# Exploring a minibinder for a tRNA methyltransferase

The target is a putative tRNA (cytidine(34)-2'-O)-methyltransferase from Bdellovibrionota.

Target sequence: MSKDAIFNIVLYAPDIPGNTGSIGRTCIALGARLVLIKPYGFDLSEKAVRRAGLDYWKHVDVAEYENWDEFYQKESPKDEDLFFYTKTAKENHFYGRGYTKGCYLVFGSETKGLPKHIFETFPNRLFCLPMFSEHVRSLNLSNVATAVAYEALRNISY

Starting binder sequence: NEYLYPISFDIQEQYLEDVAKDEDTITEKDKEAVLEFIKKHPEKVKYKNYRQFKEWVRKFLKELNQ

Backbone model:
């Protein structure tokens, strides 16, 4: 039941089906809900989403919304329960940010990032993972989401 | 159009790995041929999302194998 989930992992306009699939597995492992906001450039039935040999996708608690406004209206999240992750928030790292049960961990498109209006509407809710090497410019979305999800778990449960 | 220029090579590699999961007939040699073409002729490779990239790969490999 979505209200019993420890938190929500929200993917805005995800582009790479394998990342969505991997994040779905993380959701199952943590008892988190997966929220997908259209548009996607792939079909959720794609084998790349479900990964060969594992039938875990049927267990994912997933909700889909047509756009950000539909998500925001129907979920009605409090501002303090919204956490947006973006590389442009370099000085506002993701550790110990007051994660609560049922909060929303929001990640942008692998190719387009978060929509412009998010930066304008929620300027104080933008967080990053610290990066210490000039040789790596970005992390894979599924790695980022998993790292954030386990920090949120630690913060909420421990 | 947000993709007037090629998406980063890392993203294209991720796309191609996923295409190979969707298309059982794509071999390691096929993947190498796709990536080599993208490196040599990035201006000829245009798509807006994963679905269009997969369609492009199918067309490219069909033409390559004739």
């Amino acid at each position: 039941m979505s209200k019993d989930a420890i938190f929500n992992i929200v993917l805005y306009a995800p582009d790479i089906p394998g990342n969505t699939g991997s994040i779905g597995r993380t959701c199952i492992a943590l008892g988190a809900r997966l929220v997908l906001i259209k548009p996607y450039g792939f079909d959720l039935s794609e084998k790349a989403v479900r990964r060969a040999g594992l039938d875990y996708w049927k267990h994912v608690d997933v909700a889909e919304y047509e756009n950000w406004d539909e998500f925001y209206q129907k979920e009605s999240p409090k501002d303090e329960d919204l956490f947006f992750y973006t590389k442009t928030a370099k000085e506002n790292h993701f550790y110990g940010r007051g994660y609560t049960k049922g909060c929303y961990l929001v990640f942008g498109s692998e190719t387009k990032g978060l929509p412009k209006h998010i930066f304008e509407t929620f300027p104080n809710r933008l967080f990053c993972l610290p990066m210490f090497s000039e040789h790596v410019r970005s992390l894979n979305l599924s790695n980022v989401a998993t790292a954030v999800a386990y920090e949120a778990l630690r913060n909420i449960s421990y | 159009n947000e993709y007037l220029y090629p998406i980063s090579f890392d993203i294209q590699e991720q796309y191609l790995e996923d295409v190979a999961k969707d298309e059982d007939t794509i071999t390691e040699k096929d993947k190498e041929a796709v990536l080599e073409f993208i490196k040599k002729h990035p201006e000829k490779v245009k798509y807006k999302n994963y679905r269009q990239f997969k369609e492009w790969v199918r067309k490219f490999l069909k033409e390559l194998n004739q």

All structures and effects on binding described here are computed predictions, not laboratory measurements.

## 1. What do K21Y and Y50I do to the starting binder?

Result: The pair is predicted to destabilize the complex greatly, so the starting design remains the baseline.

In that design, K21 on binder helix 1 rests against target A48, near the like charge of target R51. Y50 on helix 3 lies against target P17 and F42. The candidate cannot be placed reliably on the target. Losing an aromatic ring suited to proline and phenylalanine is a plausible cause, but neither change is tested alone.

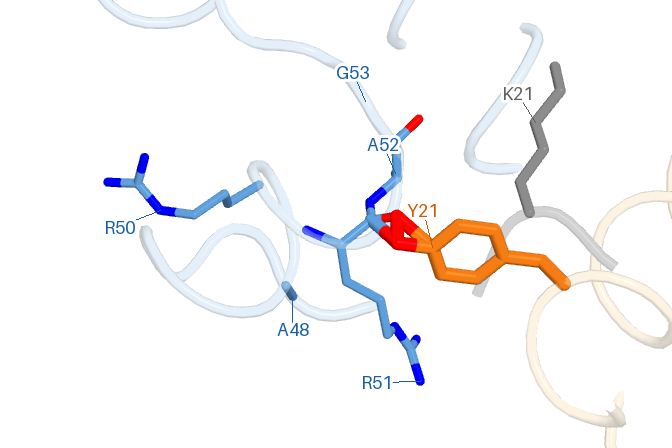
K21Y beside target A48, R51 and A52, with the old side chain gray, the new one orange and target residues blue. In every panel, a dashed line is a polar contact in that particular model; a bond that most other predictions lack is treated as absent in the text.

## 2. How do the loop changes Y5Q and I7V fare?

Result: They are expected to enhance affinity, and both enter the baseline.

Binder position 5 has no lasting target contact as either residue. I7 has none either, but the smaller V7 settles against target T111, whose methyl group offers a small nonpolar surface. This may help, although the credit belongs to the pair. The gain comes despite a lost salt bridge between binder D24 and target K47.

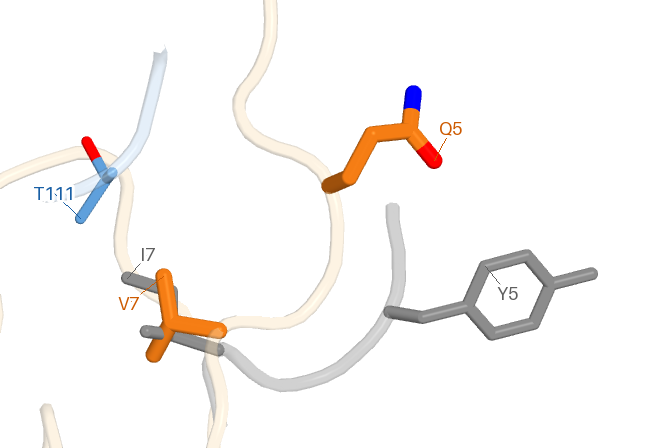
Y5Q and I7V with target T111, the old binder overlaid on the new pose.

## 3. What happens with L4P and D22F?

Result: Affinity is expected to fall, and the baseline stays.

Binder D22, on helix 1, hydrogen-bonds to the backbone of target K47 and A48. Phenylalanine's side chain cannot do this, and it leans on target A52 instead. In the binder's opening loop, P4 loses L4's faint touch on target T111 and K112. Nonpolar contacts suffer elsewhere too: binder I11 leaves target I16, and binder Y50 leaves target F42.

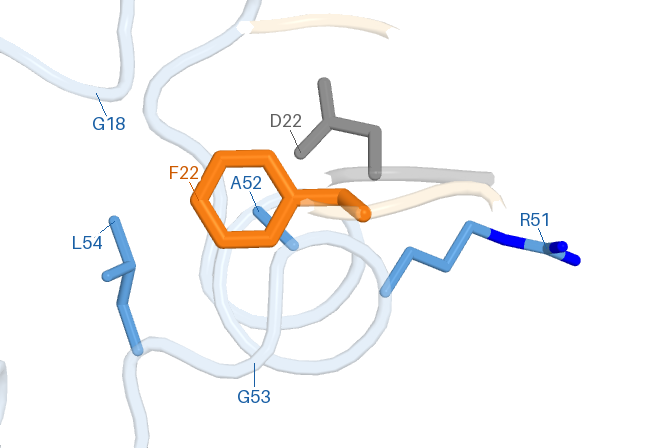
D22F near target G18, R51 and A52, with the old binder superimposed on the new pose.

## 4. What comes of D18V and K21Q in helix 1?

Result: The model predicts a strongly destabilized complex, and neither change is kept.

Binder D18 sits against target P17 and A48 and hydrogen-bonds to the backbone of target G18, while binder K21 only grazes the target. No dependable binding arrangement emerges for the candidate. Valine has no side-chain hydrogen-bonding group and is less comfortable in helices than many residues, either of which could contribute.

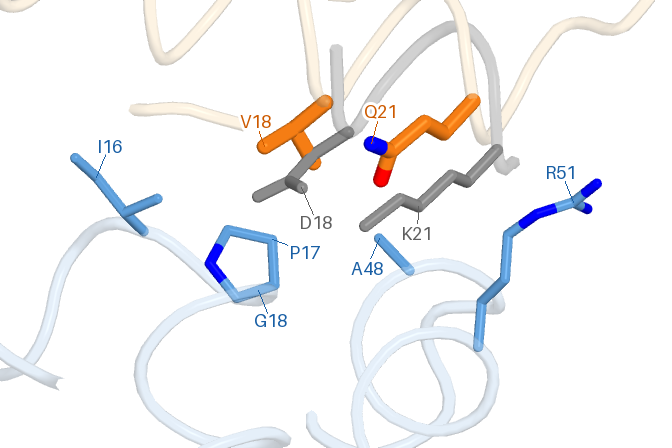
D18V and K21Q with target P17, G18, A48 and R51.

## 5. How does the complex respond to K21D and K54R?

Result: The changes are predicted to destabilize it, leaving the baseline as it is.

An acid at binder position 21 might seem a good match for target K47 and R51, but D21 hardly reaches them. On helix 3, R54 preserves the salt bridge that K54 makes to target E46, and binder D24 regains its bridge to target K47. These contacts do not explain the decline.

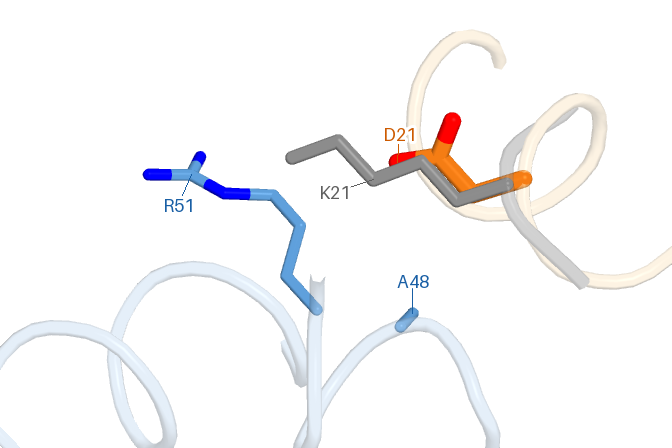
K21D alongside target A48 and R51.

## 6. What is the effect of I11S and R51Y?

Result: This candidate is expected to reduce affinity sharply and is set aside.

I11 on binder helix 1 makes a hydrophobic contact with target I16. The binder's R51, on helix 3, only brushes target G41 and D43. With both replaced, the binder's placement becomes uncertain. Small, polar serine is probably a poor partner for target I16, though the new tyrosine may share the blame.

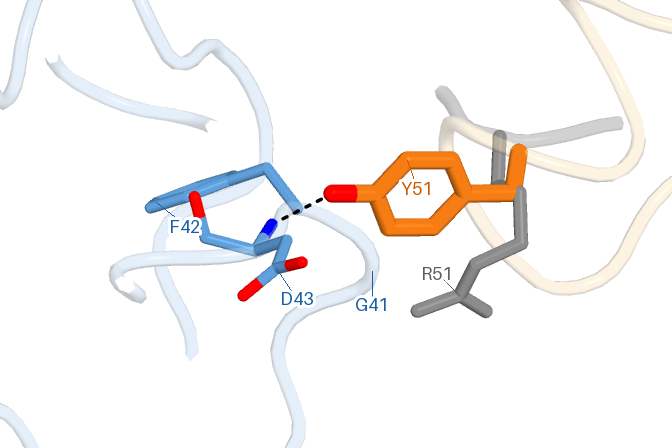
Binder R51Y next to target G41, F42 and D43.

## 7. Where do D18S and K21L lead?

Result: These helix 1 changes are predicted to stabilize the complex, and both are carried forward.

Binder S18 retains aspartate's contact with target P17 and its hydrogen bond to the target G18 backbone, so that bond needs no charge. Where K21 hardly engaged, L21 nestles against target A48 and A52 and forms a backbone hydrogen bond with target R51. Leucine plausibly suits these alanines while removing a positive charge from a basic neighborhood. Binder Q14 also gains a hydrogen bond to target N19.

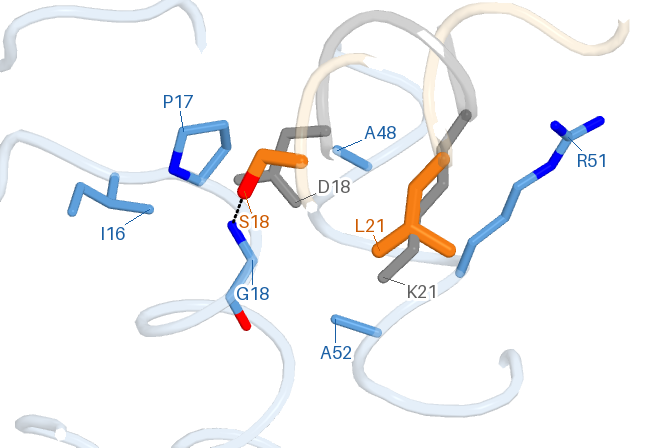
D18S and K21L among target P17, G18, A48, R51 and A52.

## 8. What follows from I11R and D22F?

Result: A large loss of affinity is expected, and the baseline holds.

On helix 1, binder I11 touches target I16 and E110, and D22 bonds to the backbone of target K47 and A48. Arginine could in principle pair with target E110, but the model finds no convincing pose. The candidate probably mismatches both sites, putting charge on a nonpolar patch and a nonpolar ring where hydrogen bonds were.

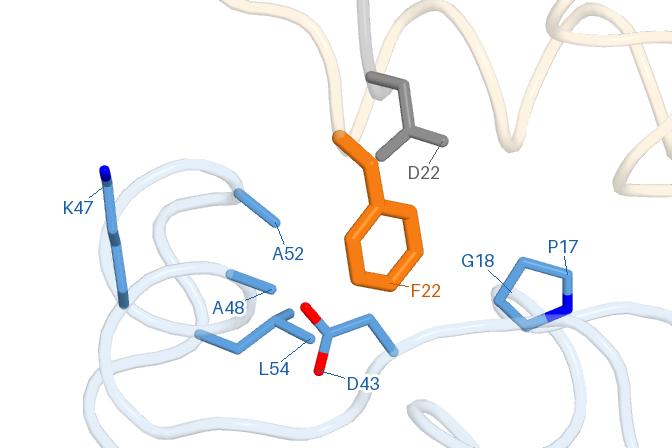
D22F amid target P17, K47, A48 and A52.

## 9. How do D22L and D24I compare with the baseline?

Result: They are predicted to destabilize the complex markedly and are dropped.

Binder L22 contacts target P17, giving up aspartate's bonds to the target K47 and A48 backbone. In the following loop, I24 trades a salt bridge with target R51 for a backbone hydrogen bond. Binder L21 also loses target A48, and binder I11 loses target E110. The acids seem to be worth keeping, even though D22 lies near the like-charged target E46.

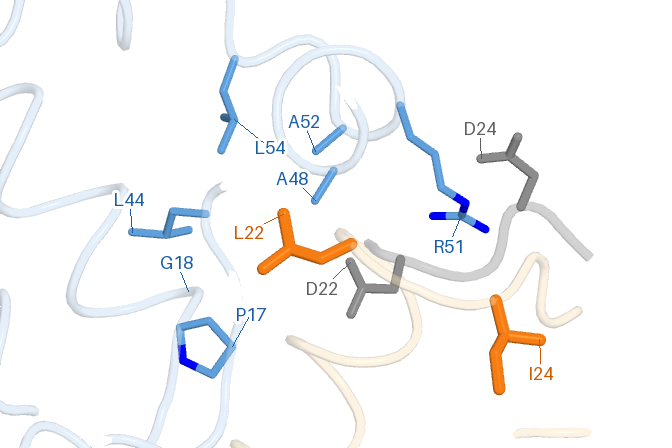
D22L and D24I with target P17, A48 and R51.

## 10. What do Q14V and Y50I bring?

Result: The pair is expected to reduce affinity greatly, so the baseline is unchanged.

Q14 on binder helix 1 lies along target I16 and hydrogen-bonds to target N19 and N140. Valine lacks both its reach and its amide. Y50I again removes the ring that meets target P17 and F42, and again the binder has no trustworthy placement. That casts suspicion on Y50I without isolating it.

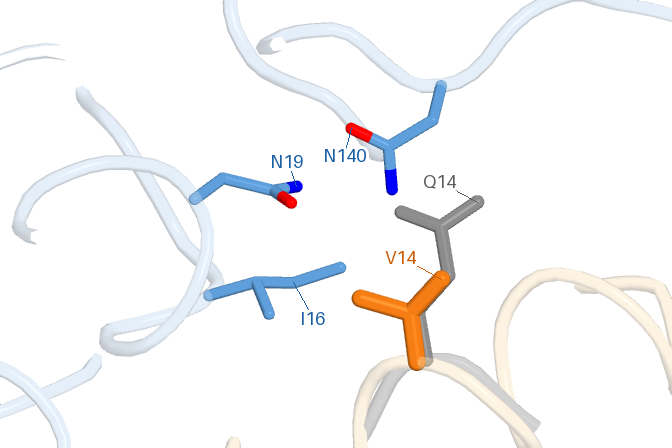
Q14V with target I16, N19 and N140, the candidate overlaid on the earlier design's pose.

## 11. What do R51N and K54H do on helix 3?

Result: The predicted complex is less stable, and the changes are not retained.

Binder N51 engages more closely than arginine did, with a backbone-to-backbone hydrogen bond to target G41 and contact with target F42. Binder Y15 also gains a hydrogen bond to target D15. However, the shorter, mostly neutral H54 loses lysine's salt bridge to target E46, which may outweigh those gains.

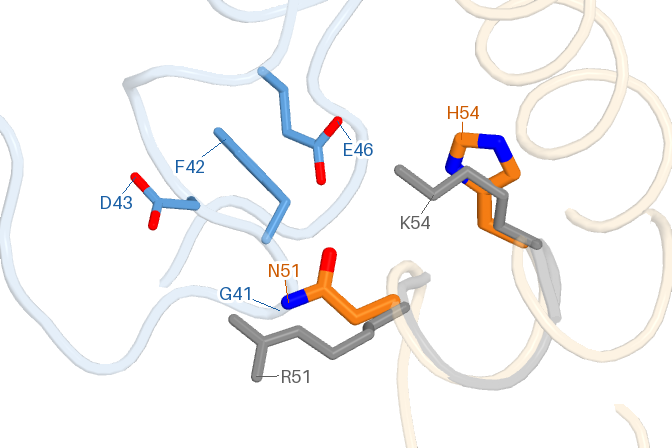
R51N and K54H facing target G41, F42, D43 and E46.

## 12. How does the binder take S18L and D24W?

Result: These changes are predicted to destabilize the complex severely, and the baseline stands.

Leucine cannot reproduce binder S18's hydrogen bond to target G18 and may crowd target P17. Tryptophan cannot replace binder D24's salt bridge to target R51. Both explanations are inferences from the baseline, since the candidate's pose is too uncertain to read.

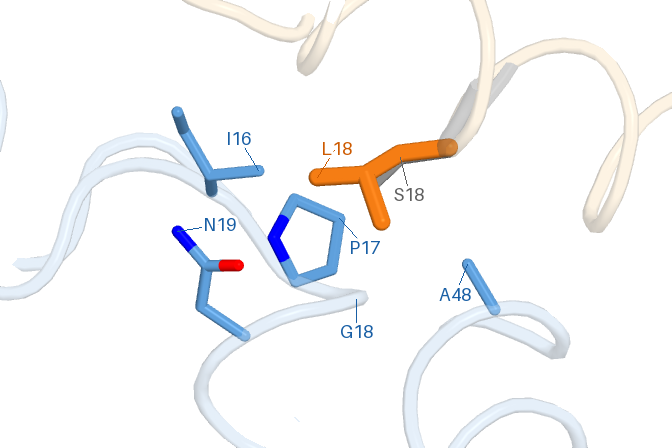
S18L near target P17, G18 and N19, with the candidate placed on the earlier design's pose.

## 13. What happens with K48F and R51Q?

Result: They are expected to enhance affinity greatly, and the candidate becomes the baseline.

Binder Q51 hydrogen-bonds to target E46, replacing arginine's glancing contact with target G41 and D43. Binder L21 adds contact with target R51, while binder Y15 and N49 let go of target D15 and G41, respectively.

The new hydrogen bond is an appealing explanation, as binder loop position 48 has no persistent target contact before or after. Still, F48 could act through the binder's own fold, so neither change gets sole credit.

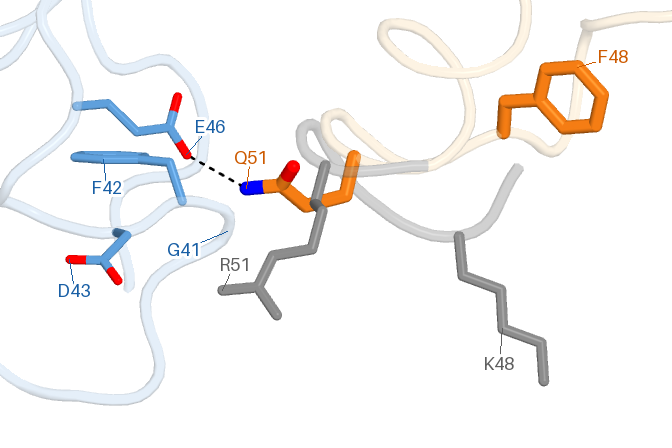
Binder R51Q and K48F with target G41, F42, D43 and E46.

## 14. What difference do I11L and Y50F make?

Result: A steep drop in affinity is predicted, and both are discarded.

Although chemically conservative, these changes rearrange the interface. Binder L11 keeps target E110 but exchanges target I16 for T111. Binder F50 meets target D15 and T111 instead of P17 and F42. The hydrogen bonds from binder D22 to target K47 and from binder Q51 to target E46 disappear. Isoleucine's branching, tyrosine's hydroxyl or both may help position the binder.

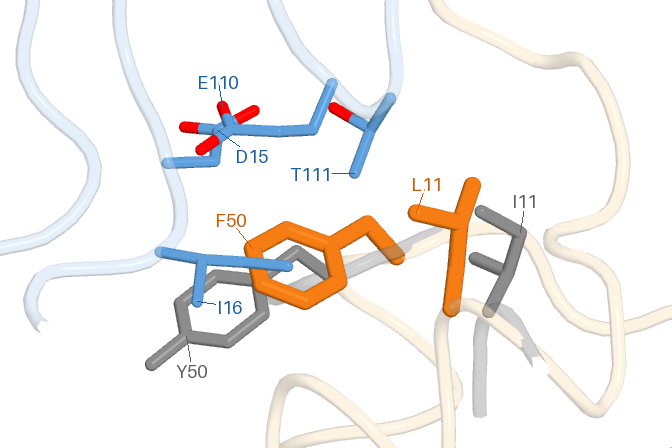
Y50F and I11L with target D15, I16, E110 and T111, the old binder aligned to the new pose.

## 15. How do I11Y and Y15L play out on helix 1?

Result: The pair is predicted to destabilize the complex substantially and is not adopted.

Binder L15 touches target I16, as Y15 does. Binder Y11 loses that residue, while keeping target E110 and hydrogen-bonding to its backbone. The binder shifts, and its N49 and Q51 pick up target G41. As with leucine at position 11, losing target I16 accompanies a poorer prediction, suggesting that isoleucine's fit matters.

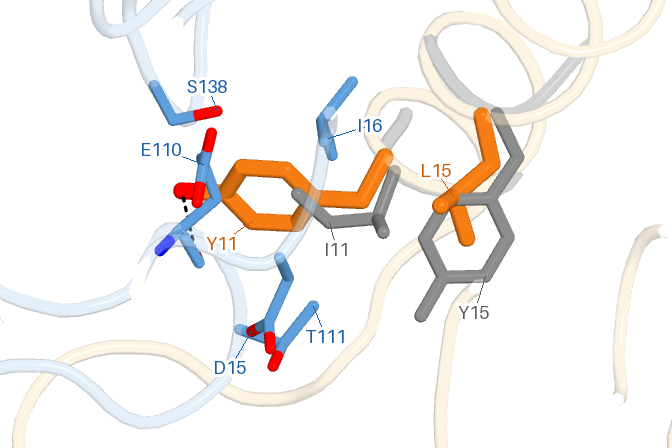
I11Y and Y15L around target D15, I16, E110 and T111.

## 16. What comes of Q14E and Q51R?

Result: They are expected to reduce affinity, so the baseline keeps both glutamines.

Binder E14 preserves the contacts with target I16, N19 and N140. The restored binder R51 lies against target G41 and F42 and bonds to the latter's backbone, but gives up target E46. Binder L21 also stops packing against target R51. This supports a role for glutamine at binder position 51, although the new charge at 14 could carry its own cost.

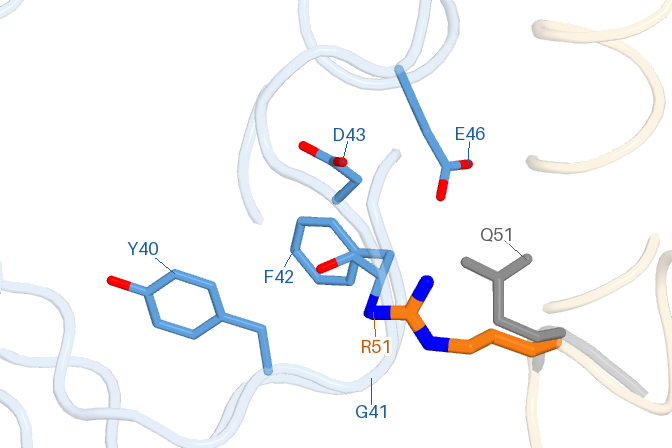
Q51R beside target G41, F42, D43 and E46.

## 17. What is the effect of Y15M and L21V?

Result: The complex is predicted to be much less stable, and neither change is kept.

Binder M15 still meets target I16. The shorter V21 contacts target K47, A48 and R51, but loses leucine's contact with target A52 and its backbone hydrogen bond. Binder D24's salt bridge to target R51 also goes. Leucine's reach may help seat this region, though losing the binder's Y15 ring could matter too.

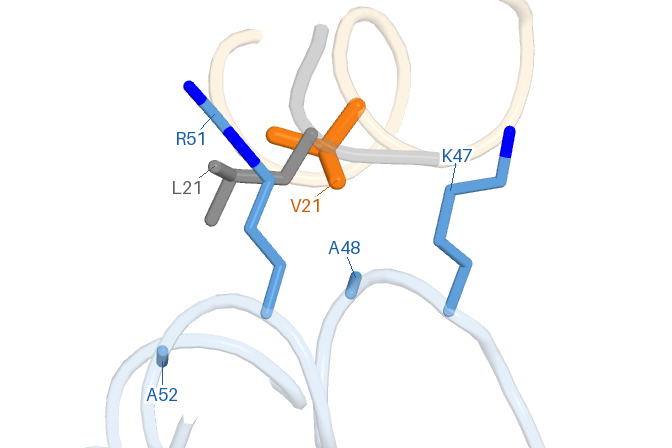
L21V against target K47, A48, R51 and A52.

## The best design and what this target wants

Candidate 13 is the best overall, with far higher predicted affinity than the start. It carries Y5Q, I7V, D18S, K21L, K48F and R51Q.

Final binder sequence: NEYLQPVSFDIQEQYLESVALDEDTITEKDKEAVLEFIKKHPEKVKYFNYQQFKEWVRKFLKELNQ

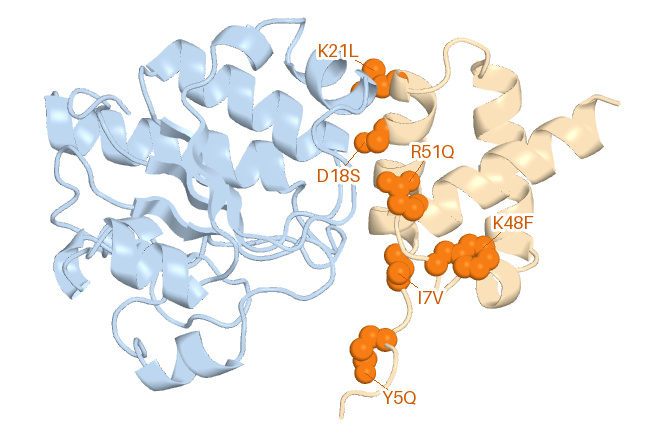
The final complex, with the target pale blue, the binder pale orange and side chains that differ from the start as orange spheres.

Along binder helix 1, the predictions favor I11 and Y15 covering target I16, with the amide of Q14 reaching target N19 and N140. They favor a small hydrogen-bonding residue such as serine at binder position 18, beside target P17 and G18, and leucine at 21, over target A48 and A52.

Polar contacts lie next to that patch. The favored binder keeps D22 for the backbone of target K47 and A48, and D24 for salt bridges with target K47 and R51. On helix 3, it sets Y50 against target P17 and F42, while Q51 and K54 both engage target E46.

The predictions argue against nonpolar replacements at binder positions 14, 18, 22 and 24, against losing the salt bridge at 54, and against even conservative swaps at 11 and 50. Because every candidate combines two changes, these preferences are inferred from pairs and are less certain for any single residue.